# Shaping a minibinder against ribonuclease P protein component 2

A phenylalanine projects from a helix of ribonuclease P protein component 2, a protein from a Candidatus Aenigmatarchaeota archaeon. Its ring lies in a patch of nonpolar side chains bordered by charged ones, and an 87-residue minibinder was designed to lay two helices across this surface. All structures and changes in binding described here came from computation, not experiment.

The target sequence, possibly one domain of the protein: MREKKRYIVFRIHSEQPVPYHSLKSAIIDSLLEFLGENDFAKAKPRLIKNLCNGKEGFLQTSPKWVDPCKFALALVHQVADQKIIIQTIKVAGTIKSGKLALIANKKFP

The starting binder: MSEQEYLELEQIQLEEMIDAASRFVKRFPGESRKRKERMLRFAELMYDRVRRRLARLAERGEDIEEYEENLEKIKRKLKRLIKEVRQ

In silico complex, binder last:
């Protein structure tokens, strides 16, 4: 049976778009600190590089670990010397659904 | 981004954080107490950060009554989470 996947779809609020490698480093560090190595390995959290454009992104994980991962995302407050807020927009079962949610959600113009 | 817009986003983020922790605690009652306490500790730290930012805006004379009311709602959620974790 195939492993179920969930996508945490998020928007990044910051002065300037956030470089991918800095974002990834900060998110992975927060996940490791919060979950610990063993649970990190179970959660298998993964940023989808092609869907991260400095202003939004997708974090893939399994259903059990969605809420812990959302928690860890909220702990990230600074990346590349700028204050940021990572706002979760939706937990989606498909990338298509997640993209639609980003289009529909306009928190700030 | 204005300081009030940032505070608004921080409050949205903090509330989601508390809700995520509450859902996790309820859905996985067999999870380790250490992990539940860790969630709680970080939620409390975030709450204090938001509270301090709100206080700074109030000292500058900004109109923050809406944010004070919302933070009280968040505080009540946090108190419930504390009880759920420490049963």
């Amino acid at each position: 049976m195939r492993e179920k996947k969930r996508y945490i779809v998020f928007r990044i609020h910051s002065e300037q778009p956030v470089p991918y490698h800095s974002l990834k480093s900060a998110i992975i560090d927060s996940l490791l600190e919060f979950l610990g190595e063993n649970d990190f390995a179970k959660a298998k959290p993964r940023l989808i590089k092609n869907l991260c454009n400095g202003k939004e992104g997708f974090l893939q994980t399994s259903p059990k670990w969605v809420d812990p991962c959302k928690f860890a995302l909220a702990l990230v407050h600074q990346v590349a010397d700028q204050k940021i807020i990572i706002q979760t927009i939706k937990v989606a079962g498909t990338i298509k659904s997640g993209k639609l949610a980003l289009i529909a959600n306009k928190k700030f113009p | 981004m204005s300081e009030q817009e940032y505070l608004e986003l921080e409050q949205i983020q903090l509330e989601e954080m508390i809700d995520a922790a509450s859902r996790f605690v309820k859905r996985f009652p067999g999870e380790s107490r250490k992990r539940k306490e860790r969630m709680l500790r970080f939620a409390e730290l975030m709450y204090d950060r938001v509270r301090r930012r709100l206080a700074r805006l109030a000292e500058r004379g900004e109109d923050i009554e809406e944010y004070e009311e919302n933070l009280e709602k968040i505080k009540r959620k946090l108190k419930r989470l504390i009880k759920e974790v420490r049963q």

Each trial made substitutions in the working design, the best binder so far, and was judged against it.

## Trial 1: Glu16→Asp and Arg23→Thr

In the binder's first helix, Glu16 formed a salt bridge with target Lys70, and Arg23 formed one with target Asp67. Substituting both was predicted to weaken binding. Thr23 still touched Asp67, but both bridges disappeared. Aspartate keeps glutamate's charge with one carbon less, and probably could not reach the lysine.

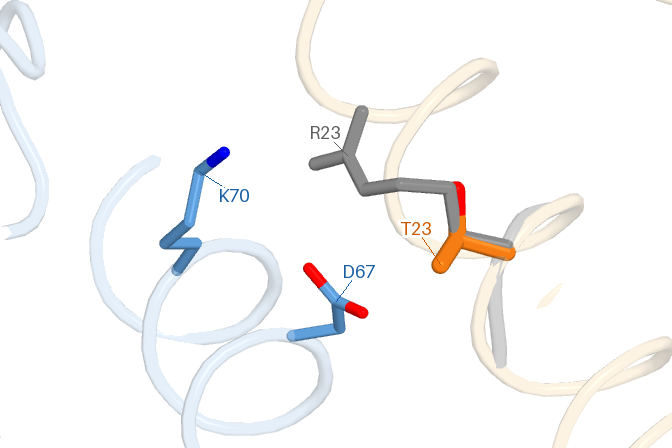
Arg23→Thr beside target Asp67 and Lys70, with the old side chain gray, the new one orange and target residues blue. The close-ups each come from a single predicted structure, whose polar contacts are dashed; only those that persist from model to model count as bonds in the text.

## Trial 2: Glu5→Met and Leu9→Met

Glu5 had no steady partner, whereas Leu9, a turn along the first helix, packed against target His13, Ile85 and Phe108. The variant was a poorer predicted binder. Met5 found no partner and Met9 lost Phe108, suggesting that leucine's branched shape fitted better.

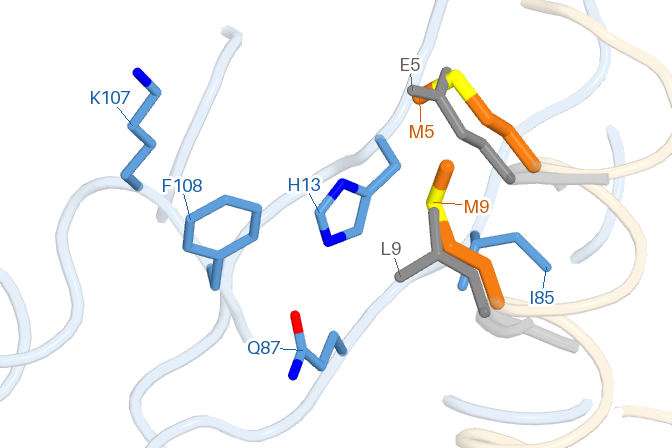
Leu9→Met and Glu5→Met, with target His13, Ile85 and Phe108.

## Trial 3: Ala21→Gly and Arg49→Met

Ala21 rested on the target's projecting ring, Phe71, while Arg49 in the second helix hydrogen-bonded to target His77. Predicted binding weakened. Met49 kept the contact without the hydrogen bond, and Gly21 scarcely reached Phe71. Glycine also destabilizes helices, so either substitution could have contributed.

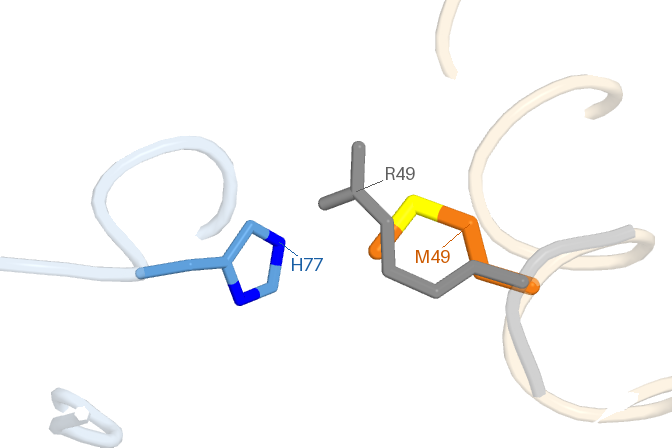
Arg49→Met beside target His77.

## Trial 4: Ala20→Asn, Arg23→Lys and Arg38→His

Ala20 and Arg23 both met target Asp67. Arg38, in the second helix, lay on target Phe34 and hydrogen-bonded to the backbone of Glu33. The result was a much poorer predicted binder. Lys23 nearly lost Asp67, although Asn20 gained a hydrogen bond to target Lys70 and His38 made one to the Phe34 backbone. New hydrogen bonds evidently did not guarantee a better interface.

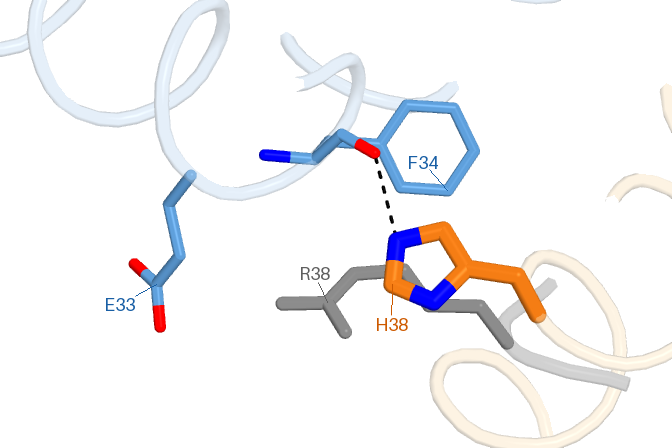
Arg38→His near target Glu33 and Phe34.

## Trial 5: Arg23→Lys and Arg35→Lys

These arginines formed salt bridges with target Asp67 and Asp39, respectively. With lysines in their place, predicted binding was essentially unchanged, and the working design stood. Lys35 kept its bridge, while Lys23 merely packed against Asp67. That bridge thus appeared dispensable, pointing to the other substitutions in trials 1 and 4.

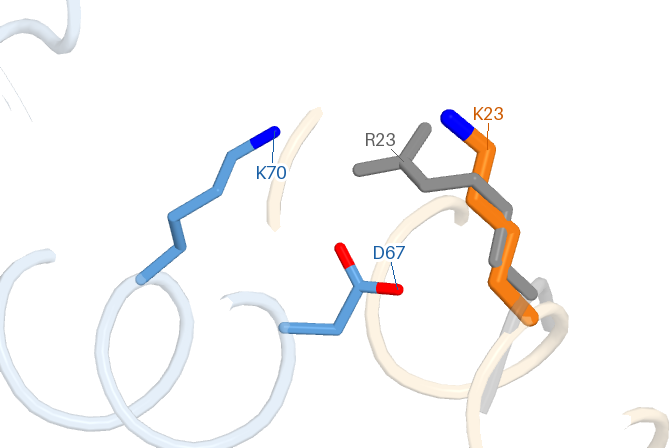
Arg23→Lys beside target Asp67 and Lys70.

## Trial 6: Met1→Arg, Ile12→Val and Arg23→Gln

Met1 packed on target His13 and made a backbone hydrogen bond to Glu15. Ile12 had no steady contact, and Arg23 paired with target Asp67. Together the substitutions were predicted to weaken binding greatly. Arg1 and Gln23 only grazed their partners, and binder Met17 lost target Leu75, so the cost may have been spread along the helix.

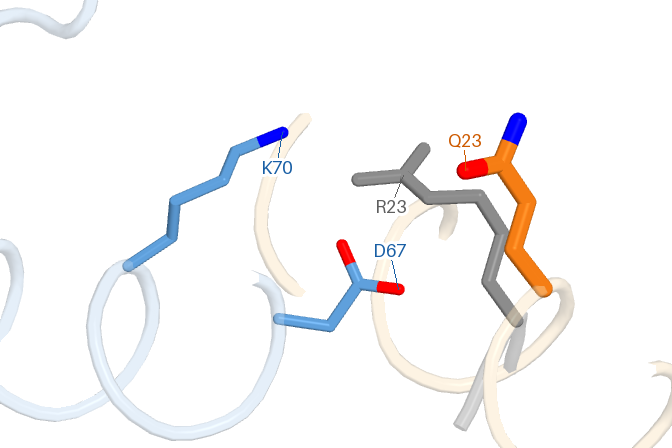
Arg23→Gln near target Asp67 and Lys70.

## Trial 7: Glu3→Ala and Phe28→Tyr

Glu3 formed a salt bridge with target Lys83, and Phe28, in the loop between the helices, lay against target Lys64. The variant was an equivalent predicted binder and was not kept. Tyr28 preserved the ring contact, while Ala3 gave up the bridge, which may have been too exposed to water to contribute much.

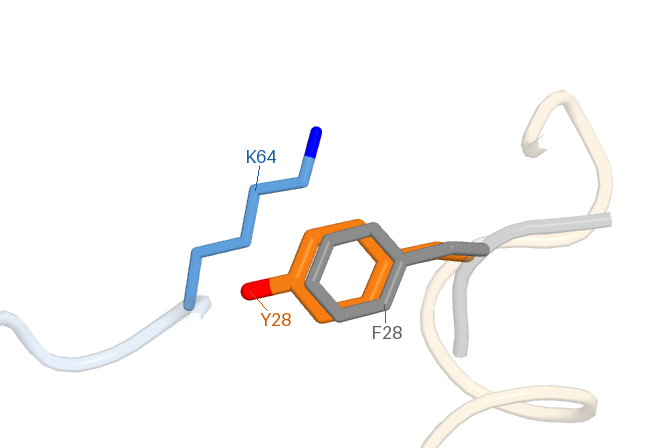
Phe28→Tyr against target Lys64.

## Trial 8: Ala20→Phe and Ala21→Val

These adjacent alanines touched target Asp67 and Phe71, respectively. Enlarging both left predicted binding about the same, so the alanines stayed. Both new side chains reached Phe71, but the binder shifted, separating its Arg23 from Asp67 and its Met17 from target Leu75. Gains and losses may have cancelled.

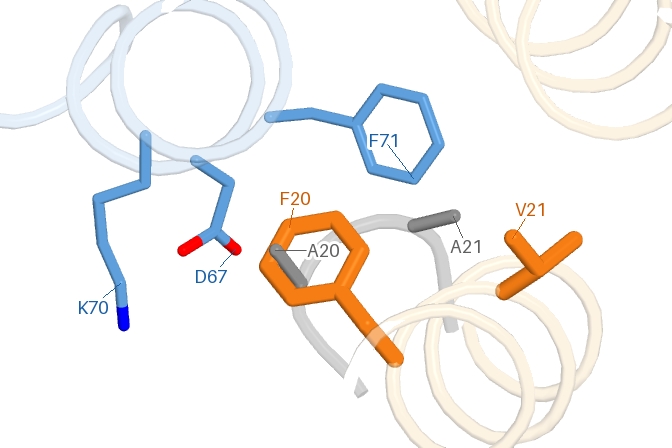
Ala20→Phe and Ala21→Val, with target Asp67, Lys70 and Phe71.

## Trial 9: Leu9→Glu and Phe24→His

Leu9 sat among target His13, Ile85 and Phe108, and Phe24 covered target Pro68. Predicted binding became far weaker, and the binder could no longer be placed with confidence. No new contacts could be read, but adding polar groups at two nonpolar sites was a plausible cause.

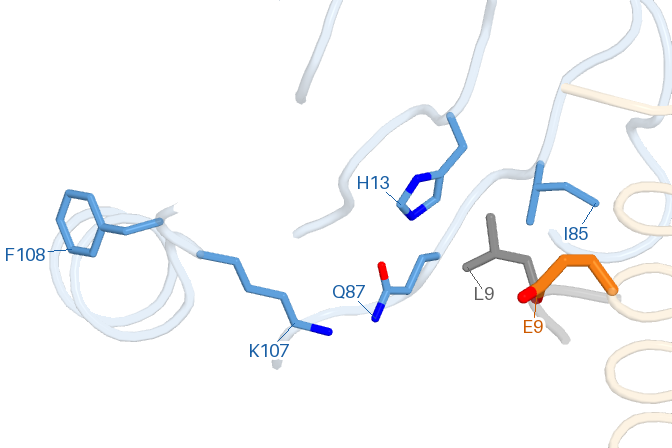
Leu9→Glu with target His13, Ile85 and Phe108.

## Trial 10: Ala20→Tyr, Met39→Asn and Phe42→Tyr

Ala20 touched target Asp67. From the second helix, Met39 and Phe42 shared target Phe34 and Phe71, with Met39 also reaching Pro68 and Phe42 reaching Leu75. This combination was a far poorer predicted binder. The binder shifted, Tyr20 met Phe71, and Tyr42 left that ring and hydrogen-bonded to the target's Glu33 backbone. Short, polar Asn39 lost nearly all of methionine's packing, a likely but unisolated cost.

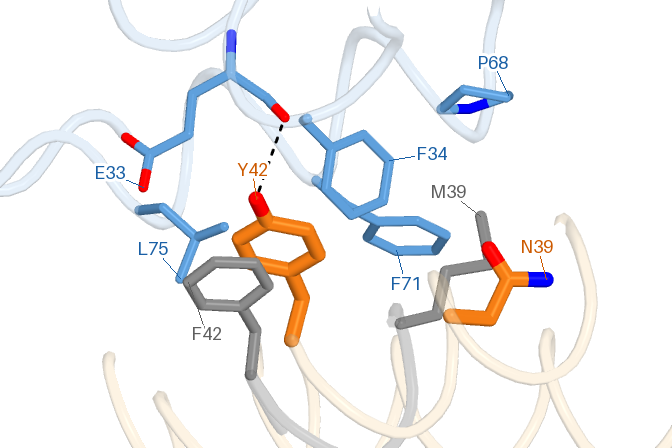
Phe42→Tyr and Met39→Asn, with target Phe34, Pro68, Phe71 and Leu75.

## Trial 11: Phe24→Leu and Phe28→Gln

The two rings packed on target Pro68 and Lys64, respectively. Removing them was predicted to weaken binding. Leu24 still met Pro68, but Gln28 hardly touched Lys64. Binder Glu31 also lost its salt bridge to Lys64, and Met39 lost Pro68, suggesting that the rings helped position their neighbors.

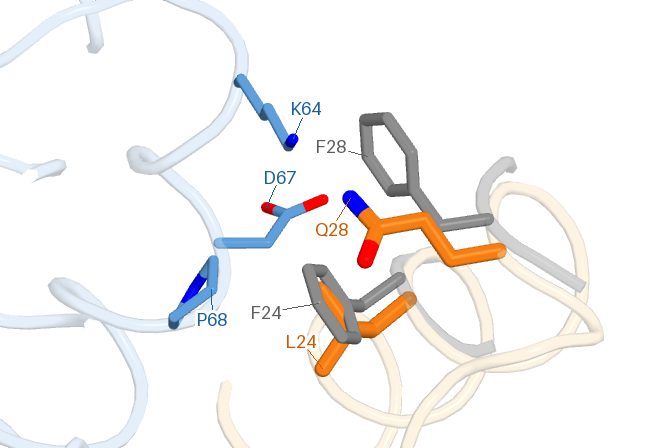
Phe24→Leu and Phe28→Gln near target Lys64 and Pro68.

## Trial 12: Glu8→Asp, Glu10→Met and Phe24→Trp

Glu8 had no steady partner, Glu10 lay against target Ile85, and Phe24 covered target Pro68. A poorer predicted binder resulted. Met10 largely left Ile85. Trp24 retained Pro68, but binder Met39 lost it, perhaps crowded out by the larger ring.

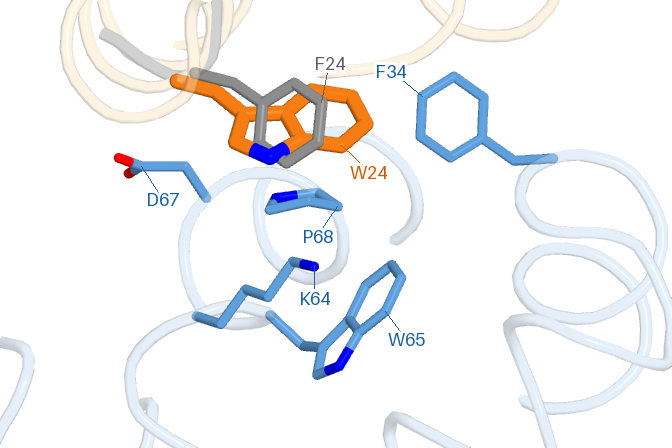
Phe24→Trp with target Pro68 and its surroundings.

## Trial 13: Gln13→Ser, Phe28→Tyr and Arg38→Lys

Gln13 packed on target Ala74 and Ile85 and hydrogen-bonded to the Ile86 backbone. Phe28 met target Lys64, and Arg38 met target Glu33 and Phe34. These substitutions were predicted to strengthen binding, and all three entered the working design.

Tyr28 kept its contact, and Lys38 hydrogen-bonded to the backbones of both Glu33 and Phe34. Ser13 gave up most of glutamine's contacts, so the gain had no simple explanation. Since Tyr28 had been part of a neutral pair in trial 7, the other two were likelier sources.

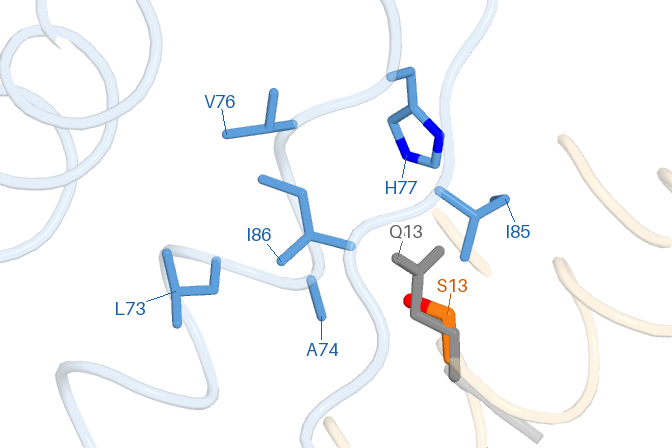
Gln13→Ser near target Ala74, Ile85 and Ile86.

## Trial 14: Glu5→Arg and Arg35→Phe

Glu5 lacked a steady partner, and Arg35 formed a salt bridge with target Asp39. The variant was a better predicted binder and became the working design. Arg5 only brushed target His13, and Lys38 lost its bond to target Glu33, but Phe35 packed against target Phe34, Leu35 and Pro68. Covering this nonpolar surface was probably worth more than the bridge, although Phe35 was never tested alone.

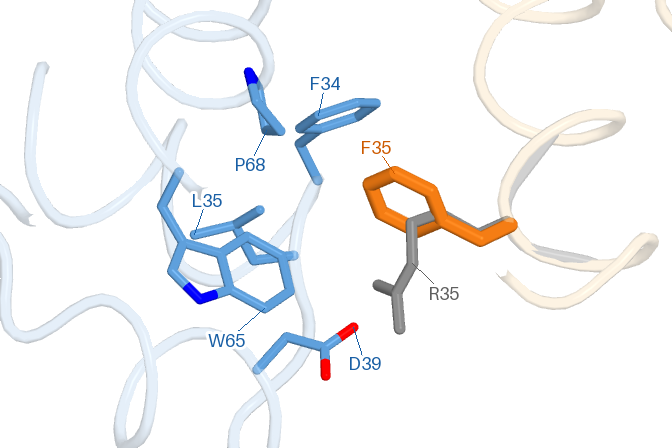
Arg35→Phe among target Phe34, Leu35, Asp39 and Pro68.

## Trial 15: Met1→Phe, Ala20→Trp and Phe42→Ile

Met1 met target His13 and Glu15, Ala20 touched Asp67, and Phe42 packed on Phe34, Phe71 and Leu75. Predicted binding weakened sharply. Ile42 kept those partners, while Phe1 packed along the target loop but lost the backbone hydrogen bond. Trp20 lay on target Lys70 and Phe71 and may have displaced its neighbors, since binder Glu16 lost its bridge and Ala21 and Arg23 lost packing.

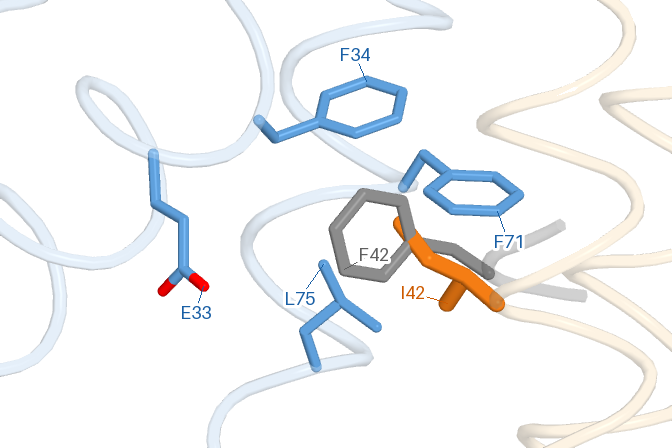
Phe42→Ile with target Phe34, Phe71 and Leu75.

## Trial 16: Ala20→Met and Phe24→Gln

One helical turn apart, Ala20 and Phe24 touched target Asp67 and Pro68, respectively. This pair gave a poorer predicted binder. Met20 spread onto target Lys70 and Phe71, and Gln24 stayed on Pro68, but binder Ala21, Arg23 and Tyr28 lost packing contacts. Added bulk and the missing ring could each have unsettled this region.

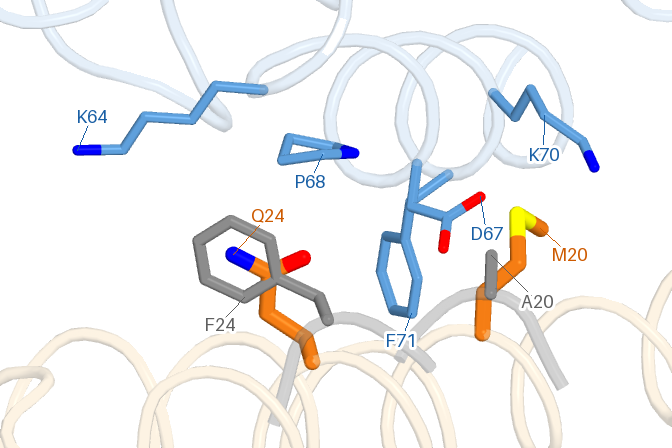
Ala20→Met and Phe24→Gln near target Asp67, Pro68, Lys70 and Phe71.

## Trial 17: Arg49→Lys and Arg51→Gln

In the working design, Arg49 packed on target His77, while Arg51 had no steady contact. Predicted binding hardly moved, and neither substitution was kept. Lys49 had little contact with His77, suggesting that this peripheral packing mattered little.

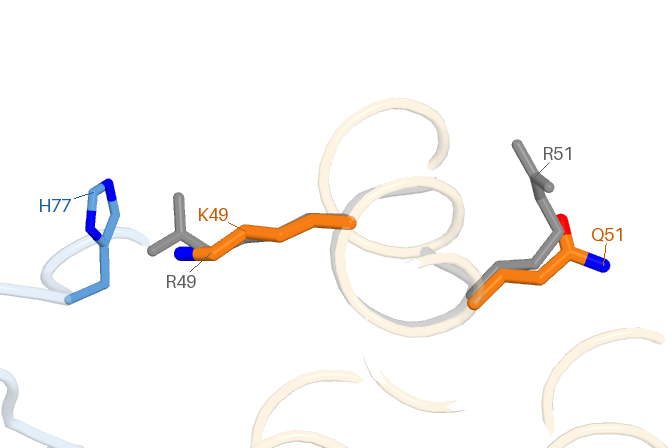
Arg49→Lys and Arg51→Gln, with target His77.

## Trial 18: Leu9→Val and Ala43→Phe

Leu9 now packed on target His13 and Ile85, and Ala43 just grazed target Phe71. The substitutions were predicted to weaken binding severely. Val9 added target Gln87 and Phe108, and Phe43 packed on Phe71, yet binder Glu16 lost its bridge and Met17 and Ala20 each lost a partner. The new ring may have wedged the first helix out of place.

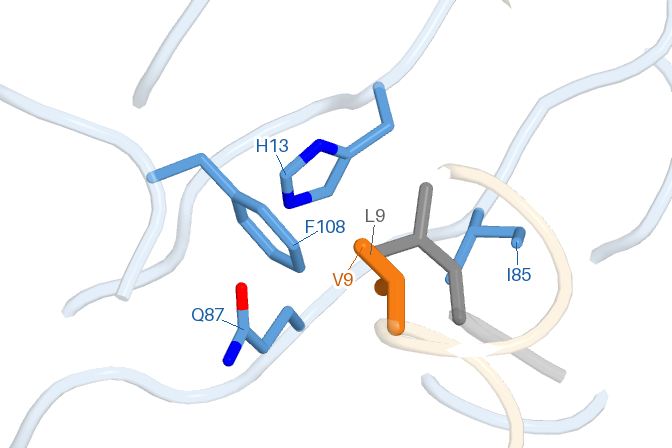
Leu9→Val with target His13, Ile85, Gln87 and Phe108.

## Trial 19: Phe42→Gln and Arg49→Lys

Phe42 packed on target Phe34, Phe71 and Leu75, and Arg49 on target His77. The variant was a comparable predicted binder and was not adopted. Gln42 kept Phe71 and Leu75, Lys49 drew away from His77, and binder Arg27 gained a bridge to target Asp67. Position 42 apparently did not require a ring.

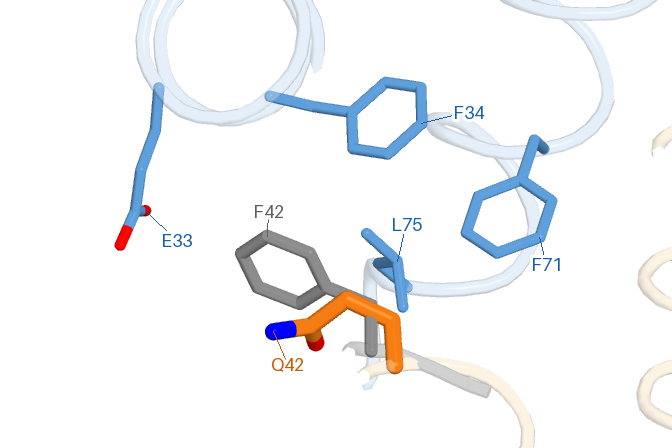
Phe42→Gln with target Phe34, Phe71 and Leu75.

## What the predictions favor

The best design came from trial 14. It was a better predicted binder than the start, with a confidently modelled interface, and carried Glu5→Arg, Gln13→Ser, Phe28→Tyr, Arg35→Phe and Arg38→Lys.

Its sequence: MSEQRYLELEQISLEEMIDAASRFVKRYPGESRKFKEKMLRFAELMYDRVRRRLARLAERGEDIEEYEENLEKIKRKLKRLIKEVRQ

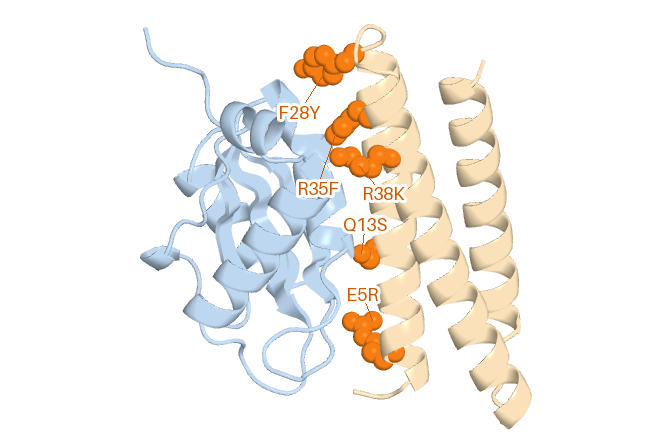
The final complex, with the target pale blue, the binder pale orange and side chains that differ from the start as orange spheres.

Because substitutions came in groups, preferences at single positions remain inferences. The predictions favor nonpolar cover over target Phe34, Leu35, Pro68, Phe71 and Leu75, supplied by binder Met17, Phe24, Phe35, Met39 and Phe42, though position 42 also tolerated glutamine. Leucine at binder position 9 suited target His13 and Ile85, and every variant replacing it or Phe24 was a poorer predicted binder.

Around that patch, the predictions favor an aromatic ring at binder position 28 against target Lys64, a glutamate at 16 long enough to reach Lys70, and lysine or arginine at 38 beside the Phe34 backbone. The salt bridges to target Asp39, Asp67 and Lys83 appeared expendable.

Small side chains remained the safest choice at binder positions 20, 21 and 43, where added bulk never improved predicted binding. The predictions argue against crowding target Phe71, against polar groups at binder positions 9, 24 and 39, and against gaining a contact at the expense of its neighbors.